Mutations at the interface of a minibinder with a four helix bundle protein

The starting design was a helical minibinder of 90 residues, modeled against the helices of a four helix bundle protein from the Bacteroidota/Chlorobiota group.

Target sequence: MKDFRVLRVWEKSHQLVLDIYAISKNFPKDELFGLVSQIRRSAVSIPSNISERCGRLSDAELAKFMVIASGSASELEYQLLLSKDLHFLTLDEYEILANDLTEIHKMLNSFIKKLNSK

Starting design: QELSPVAQAILARRAIMAEATPEQRALLFAIDEEFVEEAEKIDDPTEAKKELSKLIRESIKNAPEEDKELVRAYAEQLVIANVENVIRQQ

A model of the two together, with the target as the first chain:
């Protein structure tokens, strides 16, 4: 049961990474080592910390990685907003990515709560 | 206000994934992994388009017959989002 839910949030975060890489290709070239690098790092960090090995970790260890993923989601939320305000993203691109990220973030926080309350 | 080509491609890809069976999702995730791996290797947009199109044709060829339309639809959205949108006239 837990593995299925972890798989689902991993799947959604992996799809978000694909979208972030696609969209950031359109950012100004002089941002390659600036905002592009930061956004991609934050996005990749989310599924990287959602362990496919969750069956091998204690709840405490798993919660630790989920907290890191949740922090990366918060960073990415800001970076997407900044990208929109700087006009690197269109409004519709921003809304699609931000809505997906909000759902992922809620799933992570819900999972952390469960792990910590048991 | 009209959705950008990238936004349209993202939404279309997500819709396909959301309606896929577990077996189909595994197939589509394998395509994702191959696609990202190949796209990362190629900086030139024209070369990227050629190589990713070849990858897509191979993915369709290798897919089970009942899944070929699904694979084609999904992979076309990946190309649009990653390559064709950069050089689009929109």
């Amino acid at each position: 049961m837990k593995d299925f839910r972890v798989l689902r949030v991993w799947e959604k975060s992996h799809q978000l990474v694909l979208d972030i890489y696609a969209i950031s290709k359109n950012f100004p070239k002089d941002e390659l080592f600036g905002l592009v690098s930061q956004i991609r790092r934050s996005a990749v960090s989310i599924p990287s910390n959602i362990s496919e090995r969750c069956g091998r970790l204690s709840d405490a260890e798993l919660a630790k990685f989920m907290v890191i993923a949740s922090g990366s989601a918060s960073e990415l939320e800001y970076q997407l907003l900044l990208s929109k305000d700087l006009h690197f993203l269109t409004l519709d691109e921003y809304e699609i990515l931000a809505n997906d990220l909000t759902e992922i973030h809620k799933m992570l926080n819900s999972f952390i709560k469960k792990l910590n309350s048991k | 206000q009209e959705l950008s080509p990238v936004a349209q491609a993202i939404l279309a890809r997500r819709a396909i994934m959301a309606e896929a069976t577990p077996e189909q999702r595994a197939l589509l995730f394998a395509i994702d992994e191959e696609f990202v791996e190949e796209a990362e290797k190629i900086d030139d947009p024209t070369e990227a388009k050629k190589e990713l199109s070849k990858l897509i044709r191979e993915s369709i060829k290798n897919a089970p017959e009942e899944d070929k339309e699904l694979v084609r639809a999904y992979a076309e959205q990946l190309v649009i989002a990653n390559v064709e949108n950069v050089i689009r006239q929109q």

All structures and outcomes here were computed rather than measured, so every effect on binding is a prediction. Residues belong to the binder unless identified as the target's.

The binder's N-terminal loop met target D92 and E93. Helix 1 laid I10 and L11 against target I23 and I96, respectively, while R13 and R14 formed salt bridges with target D19, and R14 also with target D100. Helix 2 ran along the target from W10 to Y21, and helix 4 touched target A22 through N82.

Trial 1. N85->I was far superior to the starting design by the score. In helix 4, the asparagine had only grazed target N26, whereas isoleucine rested against target A22, K25 and N26. Its branched hydrocarbon probably suited the alanine methyl and the aliphatic stem of the lysine. Elsewhere, V6, A7 and R25 gained contacts, while I10, R13 and N82 lost some. This variant became the current lead.

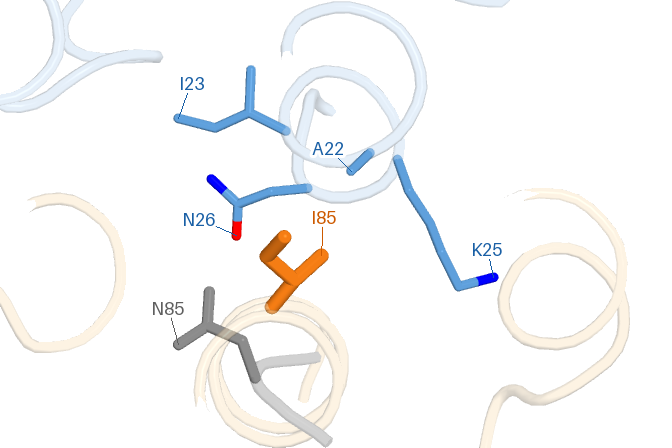
N85->I is shown with the old side chain in gray, the new one in orange, and target A22, I23, K25 and N26 in blue. Throughout, dashed lines are the polar contacts of just the one model drawn; a bond that most other predictions lack is treated as absent in the text.

Trial 2. I10->M, in helix 1, gave a design far superior to the current lead. Isoleucine had made only marginal contact with target D19, I96 and L97. Methionine settled against all of them and target E93, suggesting that a longer, flexible chain reached this partly hydrophobic patch more easily. R14 also gained contact with target I96. The mutation was carried forward.

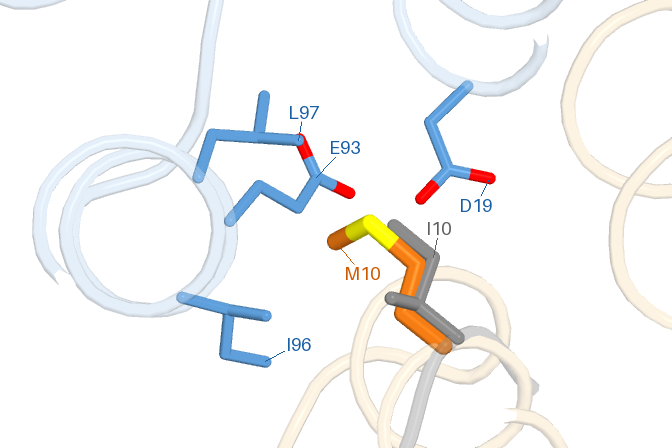
I10->M is shown with target D19, E93, I96 and L97.

Trial 3. By the score, E40->F/I85->M was inferior to the current lead. In helix 2, phenylalanine lay against target K25 but gave up the glutamate's backbone hydrogen bond to that residue and its salt bridge with target R40. M85 touched target A22 and I23 but no longer target K25 and N26. Either mutation could have been responsible, and neither was kept.

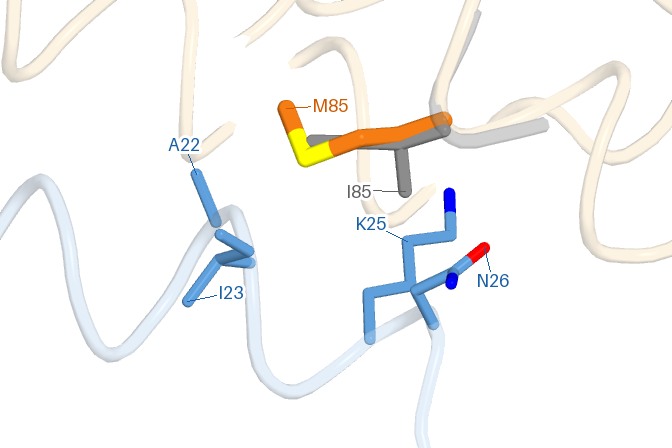
I85->M is shown with target A22, I23, K25 and N26.

Trial 4. The pair I42->Q/V86->D proved far inferior and was discarded. Loop residue I42 had made a backbone hydrogen bond to target K25, which V86 in helix 4 only brushed. The variant could not be placed reliably on the target. Replacing two hydrophobic side chains with polar ones may have disturbed the binder's own packing.

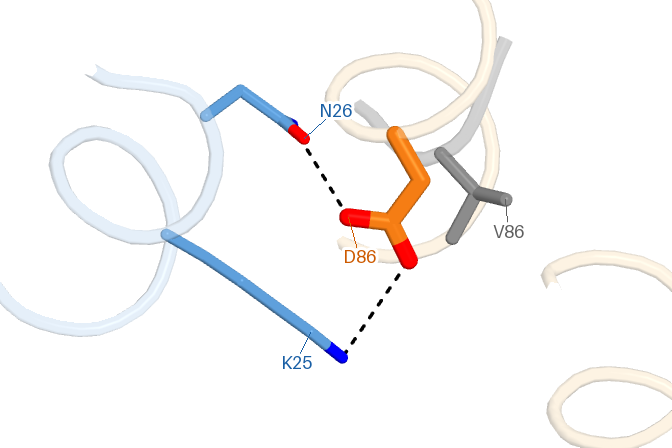
V86->D is shown beside target K25 and N26.

Trial 5. S4->T/R88->M was far inferior by the score. S4, in the N-terminal loop, had hydrogen-bonded to target E93 and, through the backbone, to target D92, while threonine only skimmed this region. In helix 4, methionine lost the arginine's salt bridge with target E93 and most of its contact with target N26. Losing a positive charge beside an acidic patch was a plausible cause, though the mutations were not separated. Both were dropped.

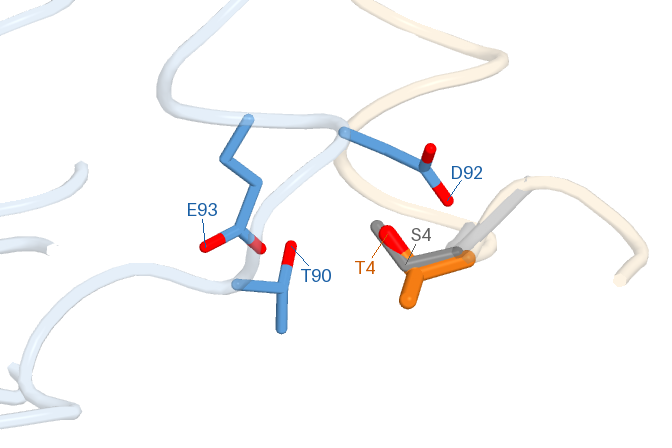
S4->T is shown with target T90, D92 and E93.

Trial 6. With A7->N, the design was far inferior to the current lead, which was retained. The helix 1 alanine had sat against target D92, and the variant had no dependable binding pose. The site probably offered little room beyond a methyl group.

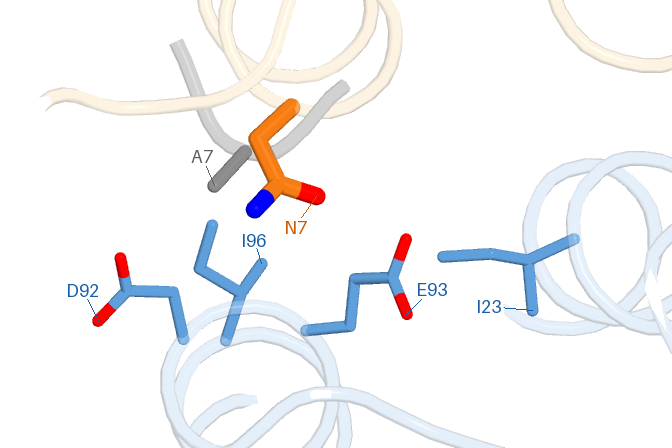
A7->N is shown with target I23, D92, E93 and I96.

Trial 7. A7->W was also far inferior by the score. Tryptophan put a large ring system where alanine had met target D92, and the modeled placement became uncertain. Poor results with both an amide and an aromatic ring pointed to size more than polarity. A7 stayed.

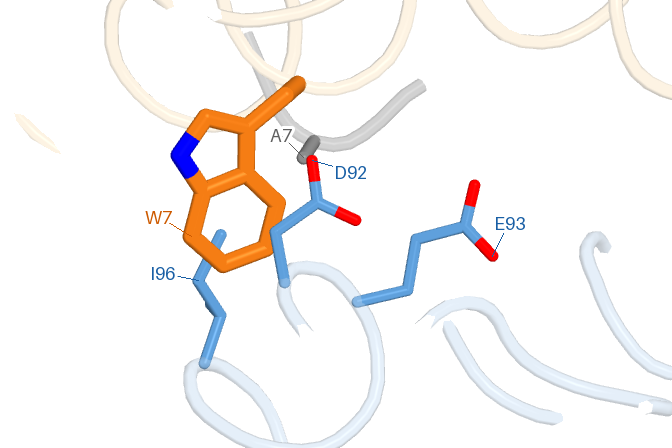
A7->W is laid onto the earlier design's pose, with target D92, E93 and I96.

Trial 8. L11->N left the score about level with the current lead. Both side chains at this helix 1 position touched target I96, so the hydrophobic character of leucine apparently added little. The mutation was not adopted.

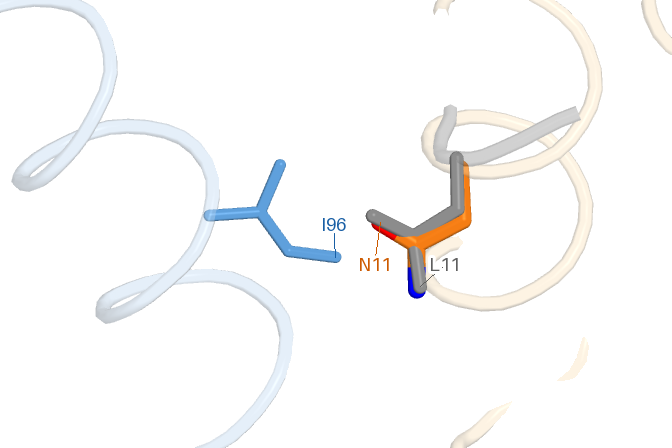
L11->N is shown next to target I96.

Trial 9. F29->I, in helix 2, was comparable to the current lead. The phenyl ring had covered target E11, H14 and Q15, whereas the smaller isoleucine reached only target E11. Y74 gained a hydrogen bond to target Q15, and other contacts lapsed, including the salt bridge from D43 to target K25. The ring appeared dispensable, but the current lead stood.

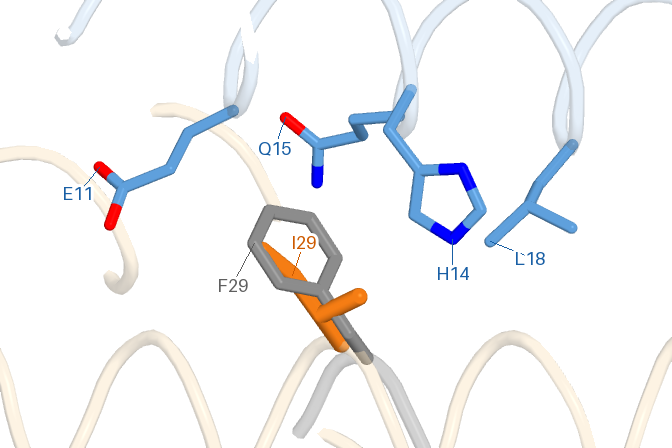
F29->I is shown with target E11, H14, Q15 and L18.

Trial 10. F29->L/D32->M was superior by the score. Leucine kept contact with target E11 and Q15 but not target H14. One turn along helix 2, aspartate had touched only target L18, while methionine extended across target Q15, L18 and D19. This may have covered the target leucine better and removed repulsion from target D19, although neither mutation was tested alone. V36 gained contact with target A22, and E33 lost a hydrogen bond to target H14. Both mutations entered the current lead.

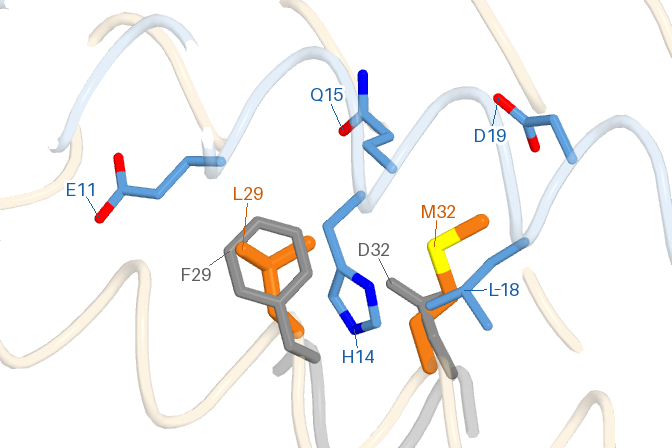
F29->L/D32->M is shown with target E11, H14, Q15, L18 and D19.

Trial 11. A7->Y/R88->L produced a far inferior design, which was set aside. A7 had fitted against target D92 and E93, and R88 had touched target N26 and paired with target E93. No reliable pose emerged for the variant. Crowding at position 7 would agree with the earlier single mutations, and losing the arginine may have added to the cost.

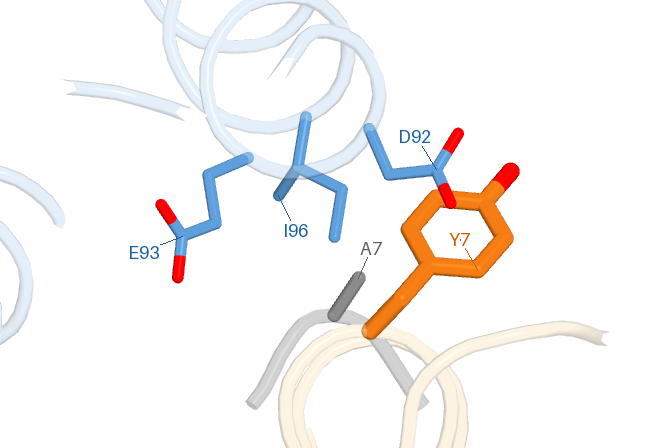
A7->Y is shown with target D92, E93 and I96.

Trial 12. Against the current lead, M10->F/R88->H was far inferior. The model gave no trustworthy arrangement from which to read new contacts. A rigid ring may not have fitted where methionine lay among target D19, E93, I96 and L97, and the shorter, mostly neutral histidine was unlikely to preserve the salt bridge with target E93. The two effects were not resolved, and neither mutation was retained.

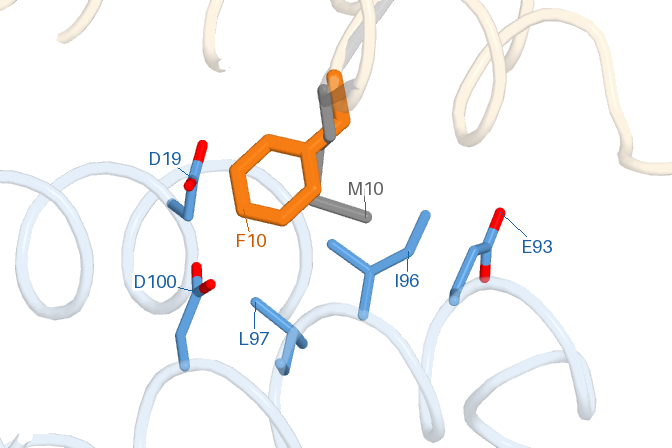
M10->F is laid onto the earlier design's pose, with target D19, E93, I96, L97 and D100.

Trial 13. M32->W was inferior by the score. Tryptophan touched target Q15, L18 and D19, as methionine had, but R25 and L29 lost packing against target E11, and R14 against target Q15. The bulky ring may have shifted its neighbors, at a cost not offset by new contacts from M17 and E33. M32 was kept.

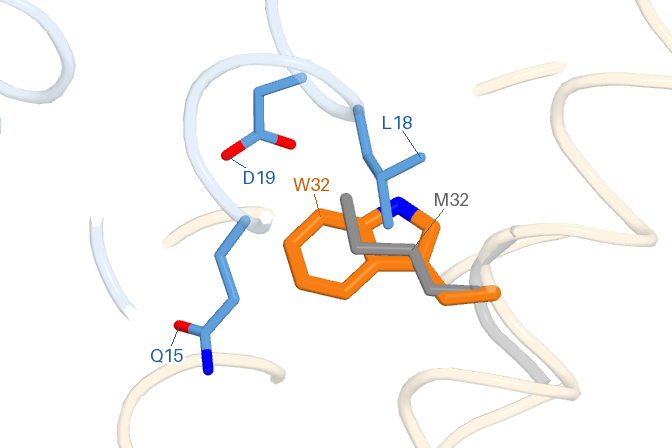
M32->W is shown with target Q15, L18 and D19.

Trial 14. E33->K made no appreciable difference to the score. Glutamate and lysine both leaned on target L18 from helix 2, probably through their methylene groups, which would explain the indifference to charge. The current lead was unchanged.

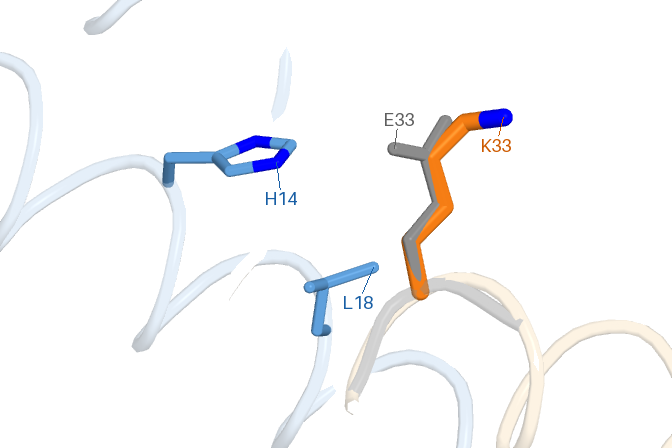
E33->K is shown with target H14 and L18.

Trial 15. S4->K was roughly equivalent to the current lead and was not taken up. Lysine lost the serine's hydrogen bonds to target D92 and E93, keeping only a glancing contact with the former. Those bonds therefore seemed to matter little, which made R88->M the likelier cause in trial 5, though a cost specific to threonine remained possible.

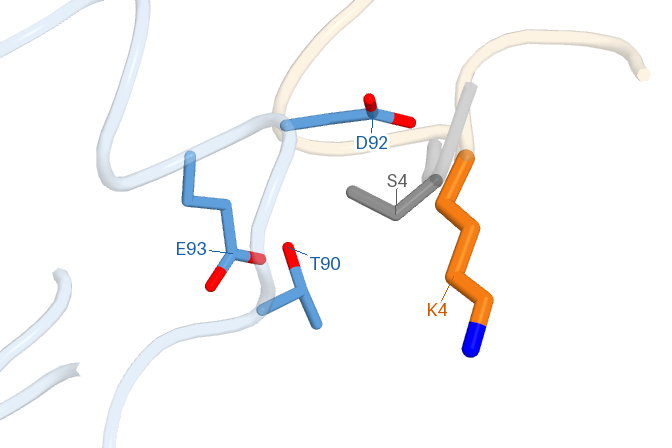
S4->K is shown with target T90, D92 and E93.

Trial 16. After L11->I, the score was essentially unchanged. Isoleucine met target I96 as leucine had, consistent with a position tolerant of side chains of similar size. L11 remained.

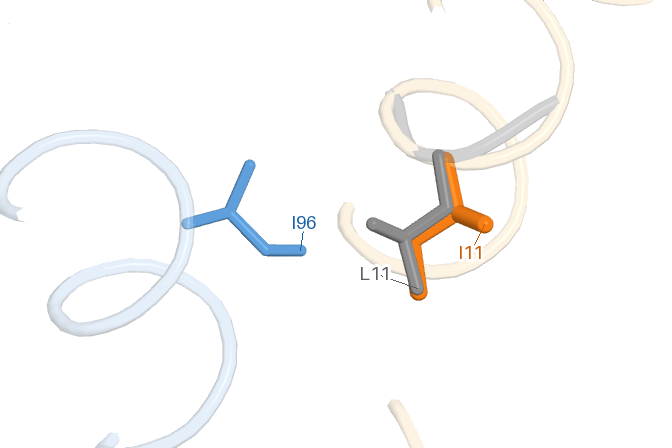
L11->I is shown next to target I96.

Trial 17. L3->H/S4->L came out about even with the current lead. H3 gave up the leucine's contact with target D92, and L4 lost the serine's hydrogen bonds. Farther away, I85 and R88 gained hydrogen bonds to target N26, while V36 lost contact with target A22, and E40 and D43 lost their polar links to target K25. The N-terminal loop again appeared to contribute little, and the pair was not adopted.

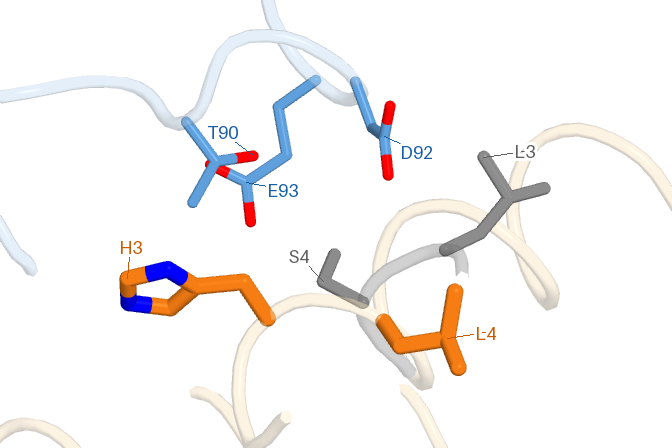
L3->H/S4->L is shown with target T90, D92 and E93.

The best design overall was that of trial 10, carrying I10->M/F29->L/D32->M/N85->I. It was far superior to the starting design by the score, and its interface was predicted with confidence.

Final design: QELSPVAQAMLARRAIMAEATPEQRALLLAIMEEFVEEAEKIDDPTEAKKELSKLIRESIKNAPEEDKELVRAYAEQLVIANVEIVIRQQ

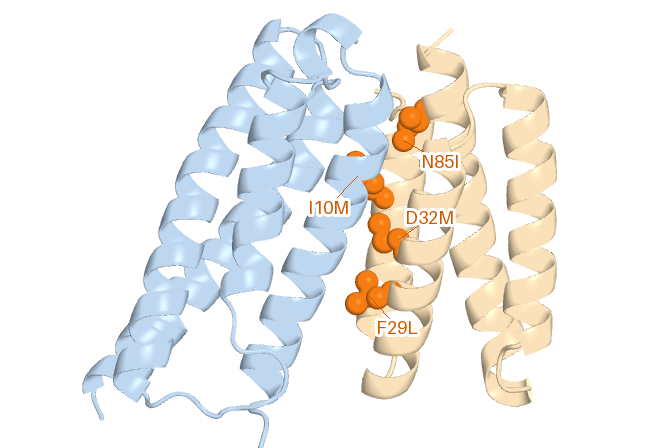
The final complex is shown with the target in pale blue, the binder in pale orange, and the side chains of I10->M/F29->L/D32->M/N85->I as orange spheres.

For this target, the predictions favored medium-sized nonpolar side chains at three sites. The clearest were isoleucine at position 85, against target A22, I23, K25 and N26, and methionine at position 10, reaching target I96 and L97. The third was methionine at position 32, across target Q15, L18 and D19, introduced together with leucine at 29. Around these sites, arginines paired with target acids: R13 and R14 with target D19, R14 with target D100, R25 with target E11, and R88 with target E93. Of these arginines only R88 was mutated, always alongside another residue and always with a far inferior result.

The predictions also favored keeping alanine at position 7, where every larger residue tried was far inferior, and avoiding tryptophan at 32. The pairs E40->F/I85->M, I42->Q/V86->D and M10->F/R88->H were disfavored as well. Positions 3, 11, 29 and 33 tolerated the substitutions tried, and position 4 accepted lysine or leucine, with little expected effect on binding.